Interviewer: The target is a plasmid stabilization system protein from Cytophagales: MNLIWEPDAKEDVRLIYAQLYDHSPALADDWSDELEKKVTTLLNFPEMGRLVPELQIRFIREVFVRRFRLVYQYQDNVVRVLAIRPMGRPLGKI

The starting binder is an antibody Fv: VH: EVQLVESGGGLVQPGGSLRLSCAASGFTLSTYFMNWVRQAPGKGLEWVGQISKKIVMSTTHYAESVKGRFTISRDDSKNSLYLQMNSLKTEDTAVYYCARLIPRAYSGKDYWGQGTTVTVSS VL: DIVMTQTPLSLSVTPGQPASISCKSSQSLLYLGIVNLLNWVLQKPGQSPQRLIYEASNRDSGVPDRFSGSGSGTDFTLKISRVEAEDVGVYYCMQLYNLPTFGQGTKLEIK

Co-folded model of the target and the binder:
């Protein structure tokens, strides 16, 4: 099972982590632990995420890390993280 | 067994550069915050900076006293942490420790290396 | 930055007697209303620092039960019920609520 982070998804992580860190390094660390746990689970169960309701593409899925949506594709033994976005807002450009 | 072993200390003139290394064994560096902490002769402990986990893109933070002069990096293939020190000042003279410091203890234990000595003098 | 203030800065104690070290932070270390992100660290002569107490009151693995931590928010205390010769060194409180900062250290000596 291969994990790929799209460049935009990497930038999403940097920005979210920076915001959490500015509030509290302990909060940022806790979020990073939840992110790592979720990604580990996802690599074992790549179809666990629900289909993204804003898109008609059935292979685009999401899981949740605290109050964030981790948006990914699973195809050909590859988990590809496309974006990480706040819950309760439109997904925006993928 | 977890070990952190610092190296690369020595004598350097003001304005010079030095690169410290920290070799880790018994755990994967990239899955933990890693810190540099220093101790000037006869003084207390002072935090220098940290590098975050790989999953959060290895972001770095620095004490104001070293920002712009020091750079922390990590080589995952060697399981090693580095501190690049540029524009060194006499007040940078200290024993430098690498340390795994865990804010929430459920995430693991703290570990400190043995330290490496940096002396900045004319 | 969170300023950590230790008192006293030096202690001279007869073996078998108690010792107490105070640590005050410039702001609360109570994270999410449930856990104080305050550690106690000992540096024995010629050795690297080592963690003794985490989250204000929990002893680290292998730390003798004569060491105890207490306090919350901004006021914290480390107590040694009966000081032994092996306890000599410098004790630091350290906060991990924000960018790590240390108290000035308390040097413990045997009288």
């Amino acid at each position: 099972m291969n994990l790929i982070w799209e460049p935009d998804a990497k930038e999403d992580v940097r920005l979210i982590y920076a915001q959490l860190y500015d509030h509290s390094p302990a909060l940022a660390d806790d979020w990073s632990d939840e992110l790592e746990k979720k990604v580990t689970t996802l690599l074992n169960f790549p179809e666990m995420g629900r289909l993204v309701p804003e898109l008609q593409i059935r292979f685009i899925r999401e899981v949740f890390v605290r109050r964030f949506r981790l948006v990914y594709q699973y195809q050909d033994n590859v988990v590809r993280v496309l974006a990480i976005r706040p819950m309760g807002r439109p997904l925006g450009k993928i | 067994e977890v070990q952190l072993v610092e190296s690369g200390g020595g004598l350097v003139q003001p304005g010079g550069s030095l690169r410290l290394s920290c070799a880790a064994s018994g755990f994967t560096l990239s899955t933990y915050f890693m810190n540099w902490v220093r101790q000037a002769p006869g003084k207390g402990l002072e935090w220098v900076g940290q590098i975050s986990k790989k999953i959060v893109m290895s972001t770095t933070h620095y004490a104001e006293s070293v920002k712009g002069r020091f750079t922390i990096s990590r080589d995952d293939s060697k399981n090693s942490l580095y501190l690049q020190m540029n524009s060194l000042k006499t007040e940078d003279t200290a024993v430098y420790y690498c340390a795994r410091l865990i804010p929430r203890a459920y995430s693991g234990k703290d570990y400190w290396g043995q330290g490496t000595t940096v002396t900045v003098s004319s | 930055d969170i300023v950590m203030t230790q008192t006293p800065l030096s202690l001279s104690v007869t073996p078998g007697q108690p010792a107490s070290i105070s640590c005050k932070s410039s702001q609360s270390l109570l994270y999410l209303g449930i856990v104080n992100l305050l550690n106690w660290v000992l540096q024995k002569p010629g050795q690297s620092p080592q963690r003794l107490i985490y989250e204000a009151s929990n002893r680290d693995s292998g730390v003798p039960d004569r060491f105890s931590g207490s306090g919350s928010g901004t006021d914290f205390t480390l107590k040694i019920s009966r000081v032994e010769a092996e306890d000599v060194g410098v004790y630091y409180c350290m906060q991990l609520y924000n960018l790590p900062t240390f108290g000035q250290g308390t040097k413990l000596e045997i009288k």

Where do they meet?

Designer: All structures and binding outcomes here are model predictions, not measurements. Numbering is sequential along each chain, and binder residues are labelled heavy or light.

The site is mostly helical. Heavy CDR-H2 covers a hydrophobic patch around target Val13, Tyr17 and Leu35. Target Asp29, Asp30 and Asp33 face basic and hydroxyl-bearing side chains, while the light chain reaches target Tyr21 and Ser24 through Leu27.

Interviewer: What does heavy Ser52→Thr + heavy Ile55→Asp do?

Designer: In CDR-H2, the serine rests against target Tyr17, and the isoleucine against Leu35, Glu36 and Val39. The variant ranks far lower, so the start remains the current lead. No reliable pose emerges. A carboxylate may be unwelcome beside hydrophobic residues and a glutamate, but neither mutation is isolated.

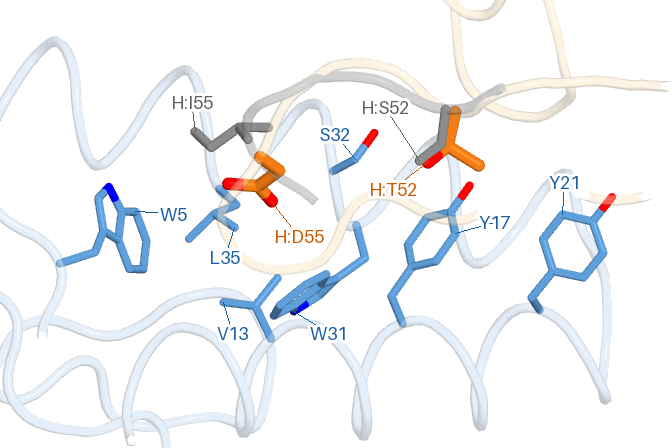
Heavy Ser52→Thr + heavy Ile55→Asp overlaid on the earlier pose, with old side chains gray, new ones orange and target residues, including Tyr17 and Leu35, blue. Each close-up shows one of several predicted models, with close polar atoms joined by dashes; a bond that most other predictions lack is treated as absent in the text.

Interviewer: And heavy Gln50→Phe + heavy Thr59→Tyr?

Designer: These CDR-H2 residues respectively hydrogen-bond to target Tyr21 and touch Tyr17. The pair is predicted to weaken binding greatly. The model cannot place the variant confidently, so crowding by the new rings is only a guess.

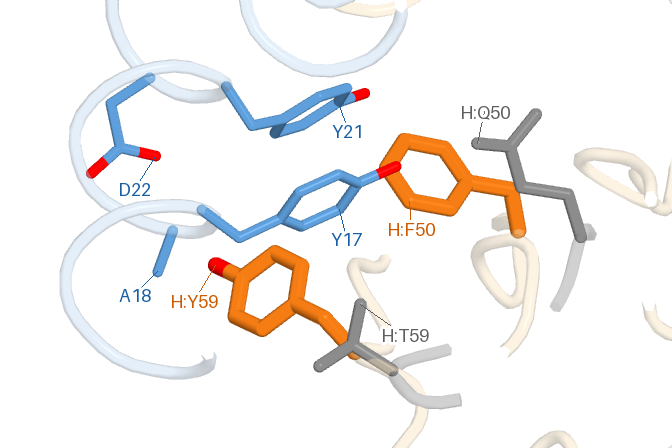
Heavy Gln50→Phe + heavy Thr59→Tyr near target Tyr17 and Tyr21.

Interviewer: What about heavy Gln50→Met + heavy Thr59→Phe?

Designer: The same contacts with target Tyr21 and Tyr17 are at stake. This is a poorer predicted binder, again with an uncertain pose. Both pairs remove an amide and add bulk, and either could matter.

Interviewer: And, taken just before that variant, heavy Ser52→Tyr + light Tyr31→Phe?

Designer: The serine touches target Tyr17, while the CDR-L1 tyrosine lies against Ala26, Leu27 and Asp30, hydrogen-bonding to Asp30 and the Leu27 backbone. The variant ranks lower than the current lead. Without a dependable pose, the missing hydroxyl and the extra bulk remain only suspects.

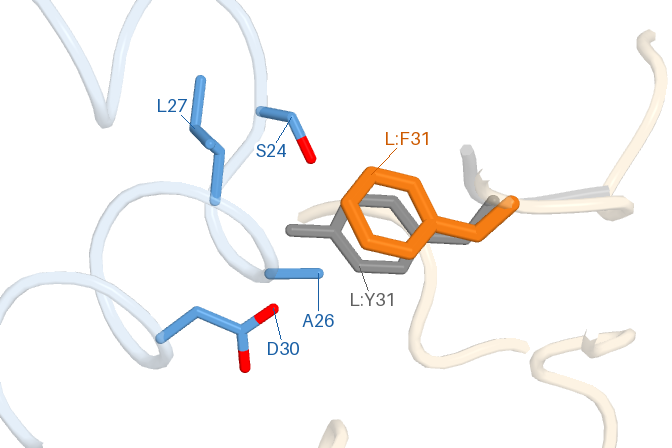
Light Tyr31→Phe overlaid on the earlier pose, near target Leu27 and Asp30.

Interviewer: Does heavy Gln50→Met + heavy Thr59→Phe inherit either of those mutations?

Designer: No, it follows that variant but is built on the start, which remains the current lead.

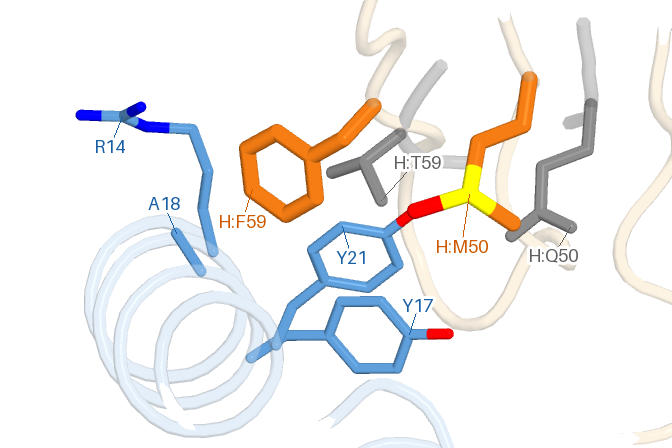
Heavy Gln50→Met + heavy Thr59→Phe near target Tyr17 and Tyr21.

Interviewer: How does heavy Pro103→Arg fare?

Designer: This CDR-H3 proline only grazes target Ala26 and Asp29. The modelled interface improves greatly, and the variant becomes the current lead. The arginine lies along target Pro25, Ala26 and Asp29 and forms a salt bridge with Asp29. Its reach and positive charge probably suit this acidic stretch.

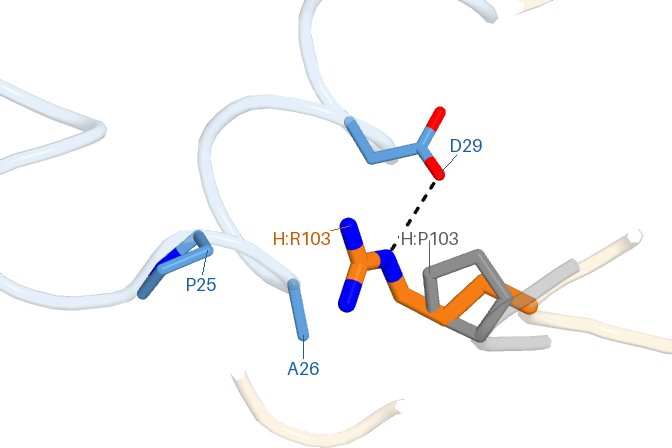
Heavy Pro103→Arg near target Pro25, Ala26 and Asp29.

Interviewer: What happens with heavy Tyr106→Thr + light Tyr31→Leu?

Designer: Both tyrosines, in CDR-H3 and CDR-L1, hydrogen-bond to target Asp30, and the light one also bonds to the Ala26 and Leu27 backbone. The variant is far less likely to bind, by the model. The threonine makes no lasting contact, and the leucine keeps only packing against target Ala26 and Leu27. Losing the hydrogen bonds is the likely cost.

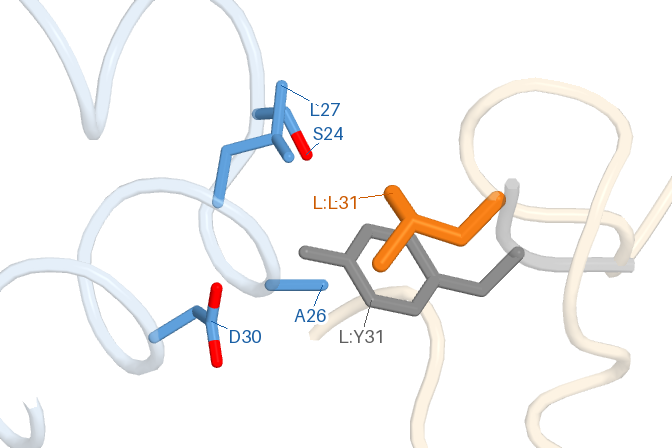
Light Tyr31→Leu near target Ala26, Leu27 and Asp30.

Interviewer: And heavy Met57→Trp?

Designer: The CDR-H2 methionine sits against target Lys10, Val13 and Arg14. Predicted binding is essentially unchanged, so methionine stays. Tryptophan keeps those contacts, reaches target Trp5 and hydrogen-bonds to the Lys10 backbone. Packing elsewhere on target Val39 and Tyr21 is lost, perhaps cancelling the gain.

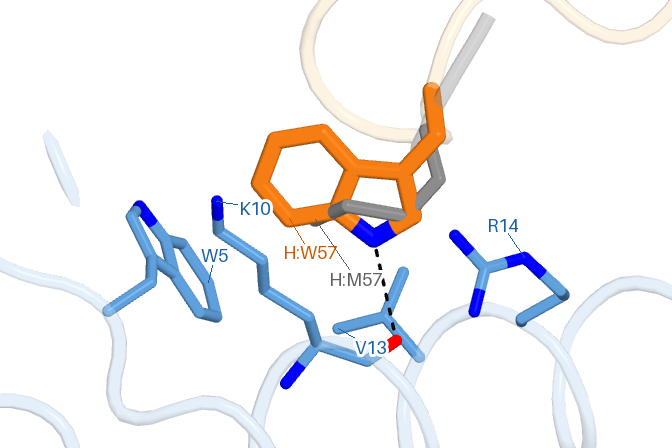
Heavy Met57→Trp near target Trp5, Lys10, Val13 and Arg14.

Interviewer: What of heavy Phe33→Pro + light Ile34→Arg?

Designer: The CDR-H1 phenylalanine touches target Tyr17 and Asp29, while the CDR-L1 isoleucine has no consistent partner. This is a better predicted binder, and both mutations join the current lead. Neither new residue holds a target contact. Heavy Gln50 gains a hydrogen bond to target Tyr21 and heavy Lys53 loses one to Ser32, so the contacts leave the improvement unexplained.

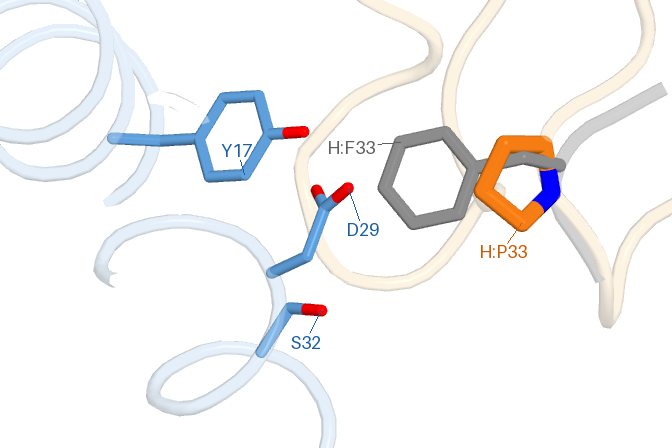
Heavy Phe33→Pro near target Tyr17 and Asp29.

Interviewer: How about heavy Ile55→His + light Tyr97→Leu?

Designer: The isoleucine now contacts target Trp5, Leu35, Glu36 and Val39, and the CDR-L3 tyrosine skims Pro25 and Ala26. The modelled interface deteriorates sharply. The leucine remains peripheral, while the histidine misses target Val39. A polar ring may fit that hydrophobic patch poorly, though the pair cannot prove it.

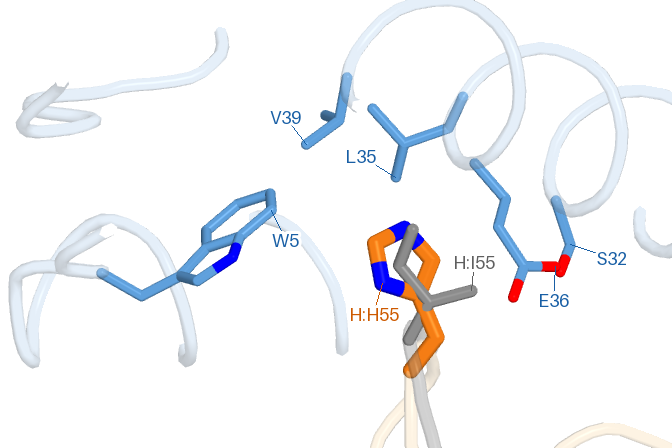
Heavy Ile55→His near target Trp5, Leu35 and Val39.

Interviewer: And heavy Ile55→Tyr + light Leu37→Ile?

Designer: The isoleucine occupies that same patch, and the CDR-L1 leucine brushes target Ala26. The variant ranks lower. Light Ile37 still makes little contact, and heavy Tyr55 misses target Val39. Heavy Met57 and heavy Thr59 lose their packing on target Val13 and Tyr17, suggesting that the ring disturbs its loop.

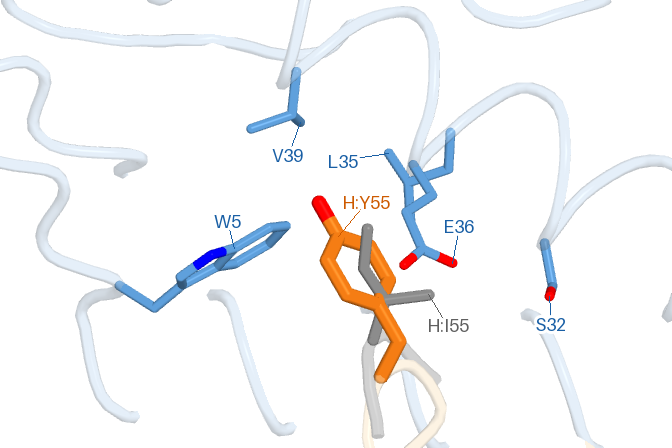
Heavy Ile55→Tyr near target Trp5, Leu35 and Val39.

Interviewer: What does heavy Val56→Asp do?

Designer: This CDR-H2 valine nestles against target Val13, Tyr17 and Ser32. The mutation is predicted to weaken binding severely. The pose shifts, and the aspartate hydrogen-bonds to target Ser32 but leaves Val13 and sits near Asp29. Charge repulsion and lost hydrophobic packing probably outweigh the new bond.

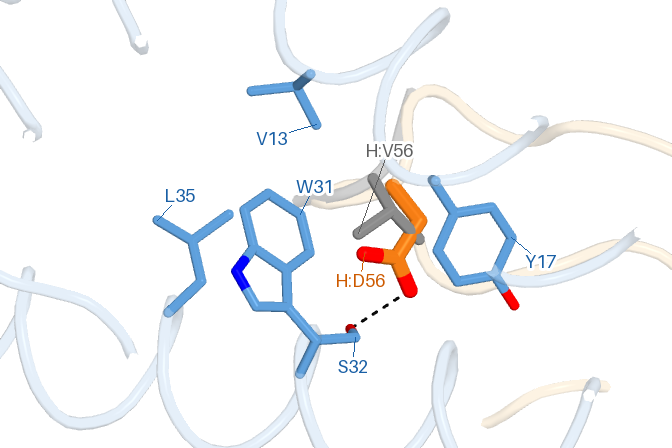
Heavy Val56→Asp near target Val13, Tyr17 and Ser32.

Interviewer: What about heavy Thr31→Val + light Asn98→Asp?

Designer: The CDR-H1 threonine hardly reaches target Glu36, and the CDR-L3 asparagine rests on Pro25. The result is a poorer predicted binder. The valine packs against target Glu36 and the aspartate retains Pro25, so contacts do not explain it. Added negative charge near an acidic surface might.

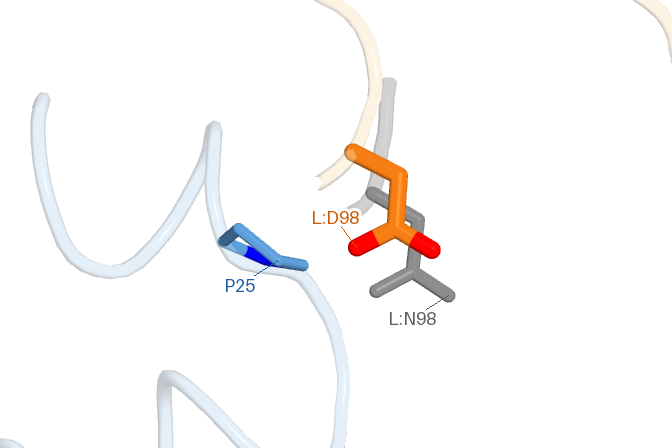
Light Asn98→Asp beside target Pro25.

Interviewer: And heavy Ser52→Ile + heavy Ser107→Tyr?

Designer: The first serine touches target Tyr17, and the second, in CDR-H3, now only grazes Asp33. By the model, binding becomes much less likely. No trustworthy pose shows why, though either position may lack room for a large side chain.

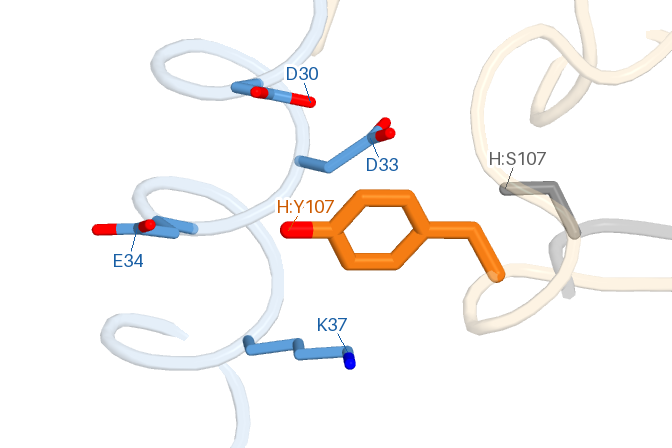
Heavy Ser107→Tyr near target Asp30 and Asp33.

Interviewer: How does heavy Ser52→Asp + heavy Arg103→Ser fare?

Designer: The serine meets target Tyr17, while the arginine covers Pro25 and Ala26 and pairs with Asp29. The variant ranks far lower. Heavy Asp52 hydrogen-bonds to target Tyr17 but lies near Asp29, which heavy Ser103 scarcely reaches. Together they appear to trade attraction for repulsion.

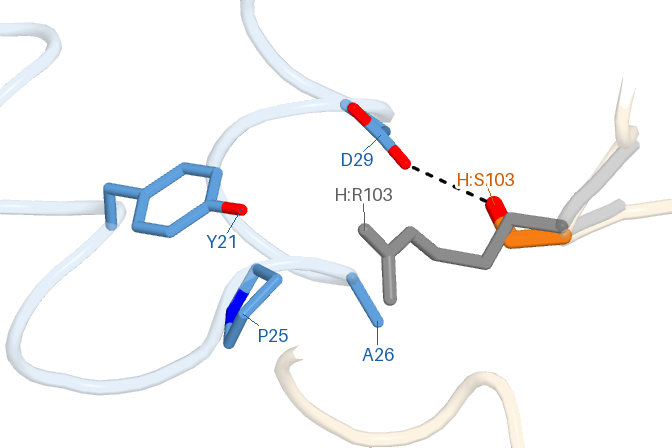
Heavy Arg103→Ser near target Pro25, Ala26 and Asp29.

Interviewer: What happens with light Tyr97→Leu + light Leu99→Asn?

Designer: In CDR-L3, the tyrosine skims target Pro25 and Ala26, and the leucine leans on Tyr21. The pair is predicted to strengthen binding and enters the current lead. Light Leu97 makes a backbone-to-backbone hydrogen bond with target Ala26. Light Asn99 packs against and hydrogen-bonds to target Tyr21, which loses its bond to heavy Gln50. The new bonds may anchor the loop, but neither mutation earns sole credit.

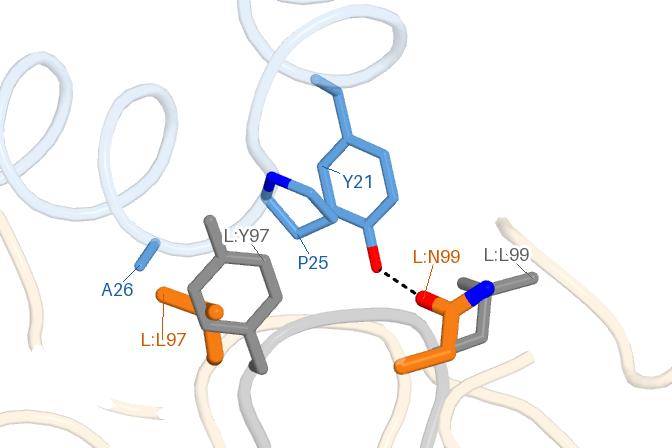
Light Tyr97→Leu + light Leu99→Asn near target Tyr21, Pro25 and Ala26.

Interviewer: And heavy Thr59→Met?

Designer: The threonine contacts target Tyr17. The variant ranks about level, so threonine stays. Methionine also reaches target Ala18, apparently to little effect.

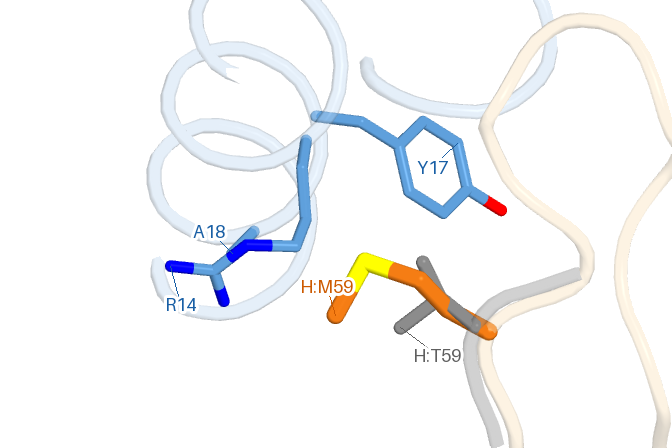
Heavy Thr59→Met near target Tyr17 and Ala18.

Interviewer: Which design ranks highest overall?

Designer: The one carrying heavy Phe33→Pro + heavy Pro103→Arg + light Ile34→Arg + light Tyr97→Leu + light Leu99→Asn. It is a far better predicted binder than the start, with a confidently modelled interface. Its sequence is: VH: EVQLVESGGGLVQPGGSLRLSCAASGFTLSTYPMNWVRQAPGKGLEWVGQISKKIVMSTTHYAESVKGRFTISRDDSKNSLYLQMNSLKTEDTAVYYCARLIRRAYSGKDYWGQGTTVTVSS VL: DIVMTQTPLSLSVTPGQPASISCKSSQSLLYLGRVNLLNWVLQKPGQSPQRLIYEASNRDSGVPDRFSGSGSGTDFTLKISRVEAEDVGVYYCMQLLNNPTFGQGTKLEIK

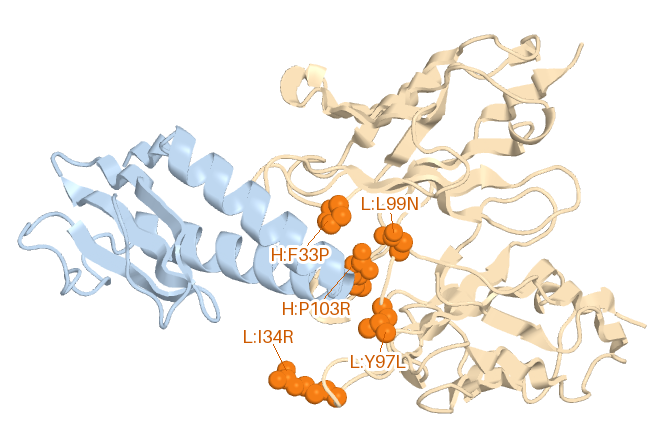
The final complex, with the target pale blue, the binder pale orange and side chains that differ from the start as orange spheres.

Interviewer: So what does this target want from a binder?

Designer: The predictions favor positive charge and hydrogen-bond donors along the acidic helix. Heavy Arg103 at target Asp29 has the clearest support. Heavy Lys53 pairs with target Asp33 and Glu36, while heavy Arg104, heavy Tyr106 and light Tyr31 surround Asp30.

On the hydrophobic patch they favor compact nonpolar side chains, heavy Ile55 and heavy Val56, with methionine or tryptophan at heavy position 57. Light Leu97 and light Asn99 together suit target Ala26 and Tyr21.

They disfavor aspartate at heavy position 56. On the weaker evidence of paired mutations, they also disfavor other added acids, anything larger than serine at heavy position 52, rings at heavy positions 55 and 59, and removing the tyrosine hydroxyls that meet target Asp30.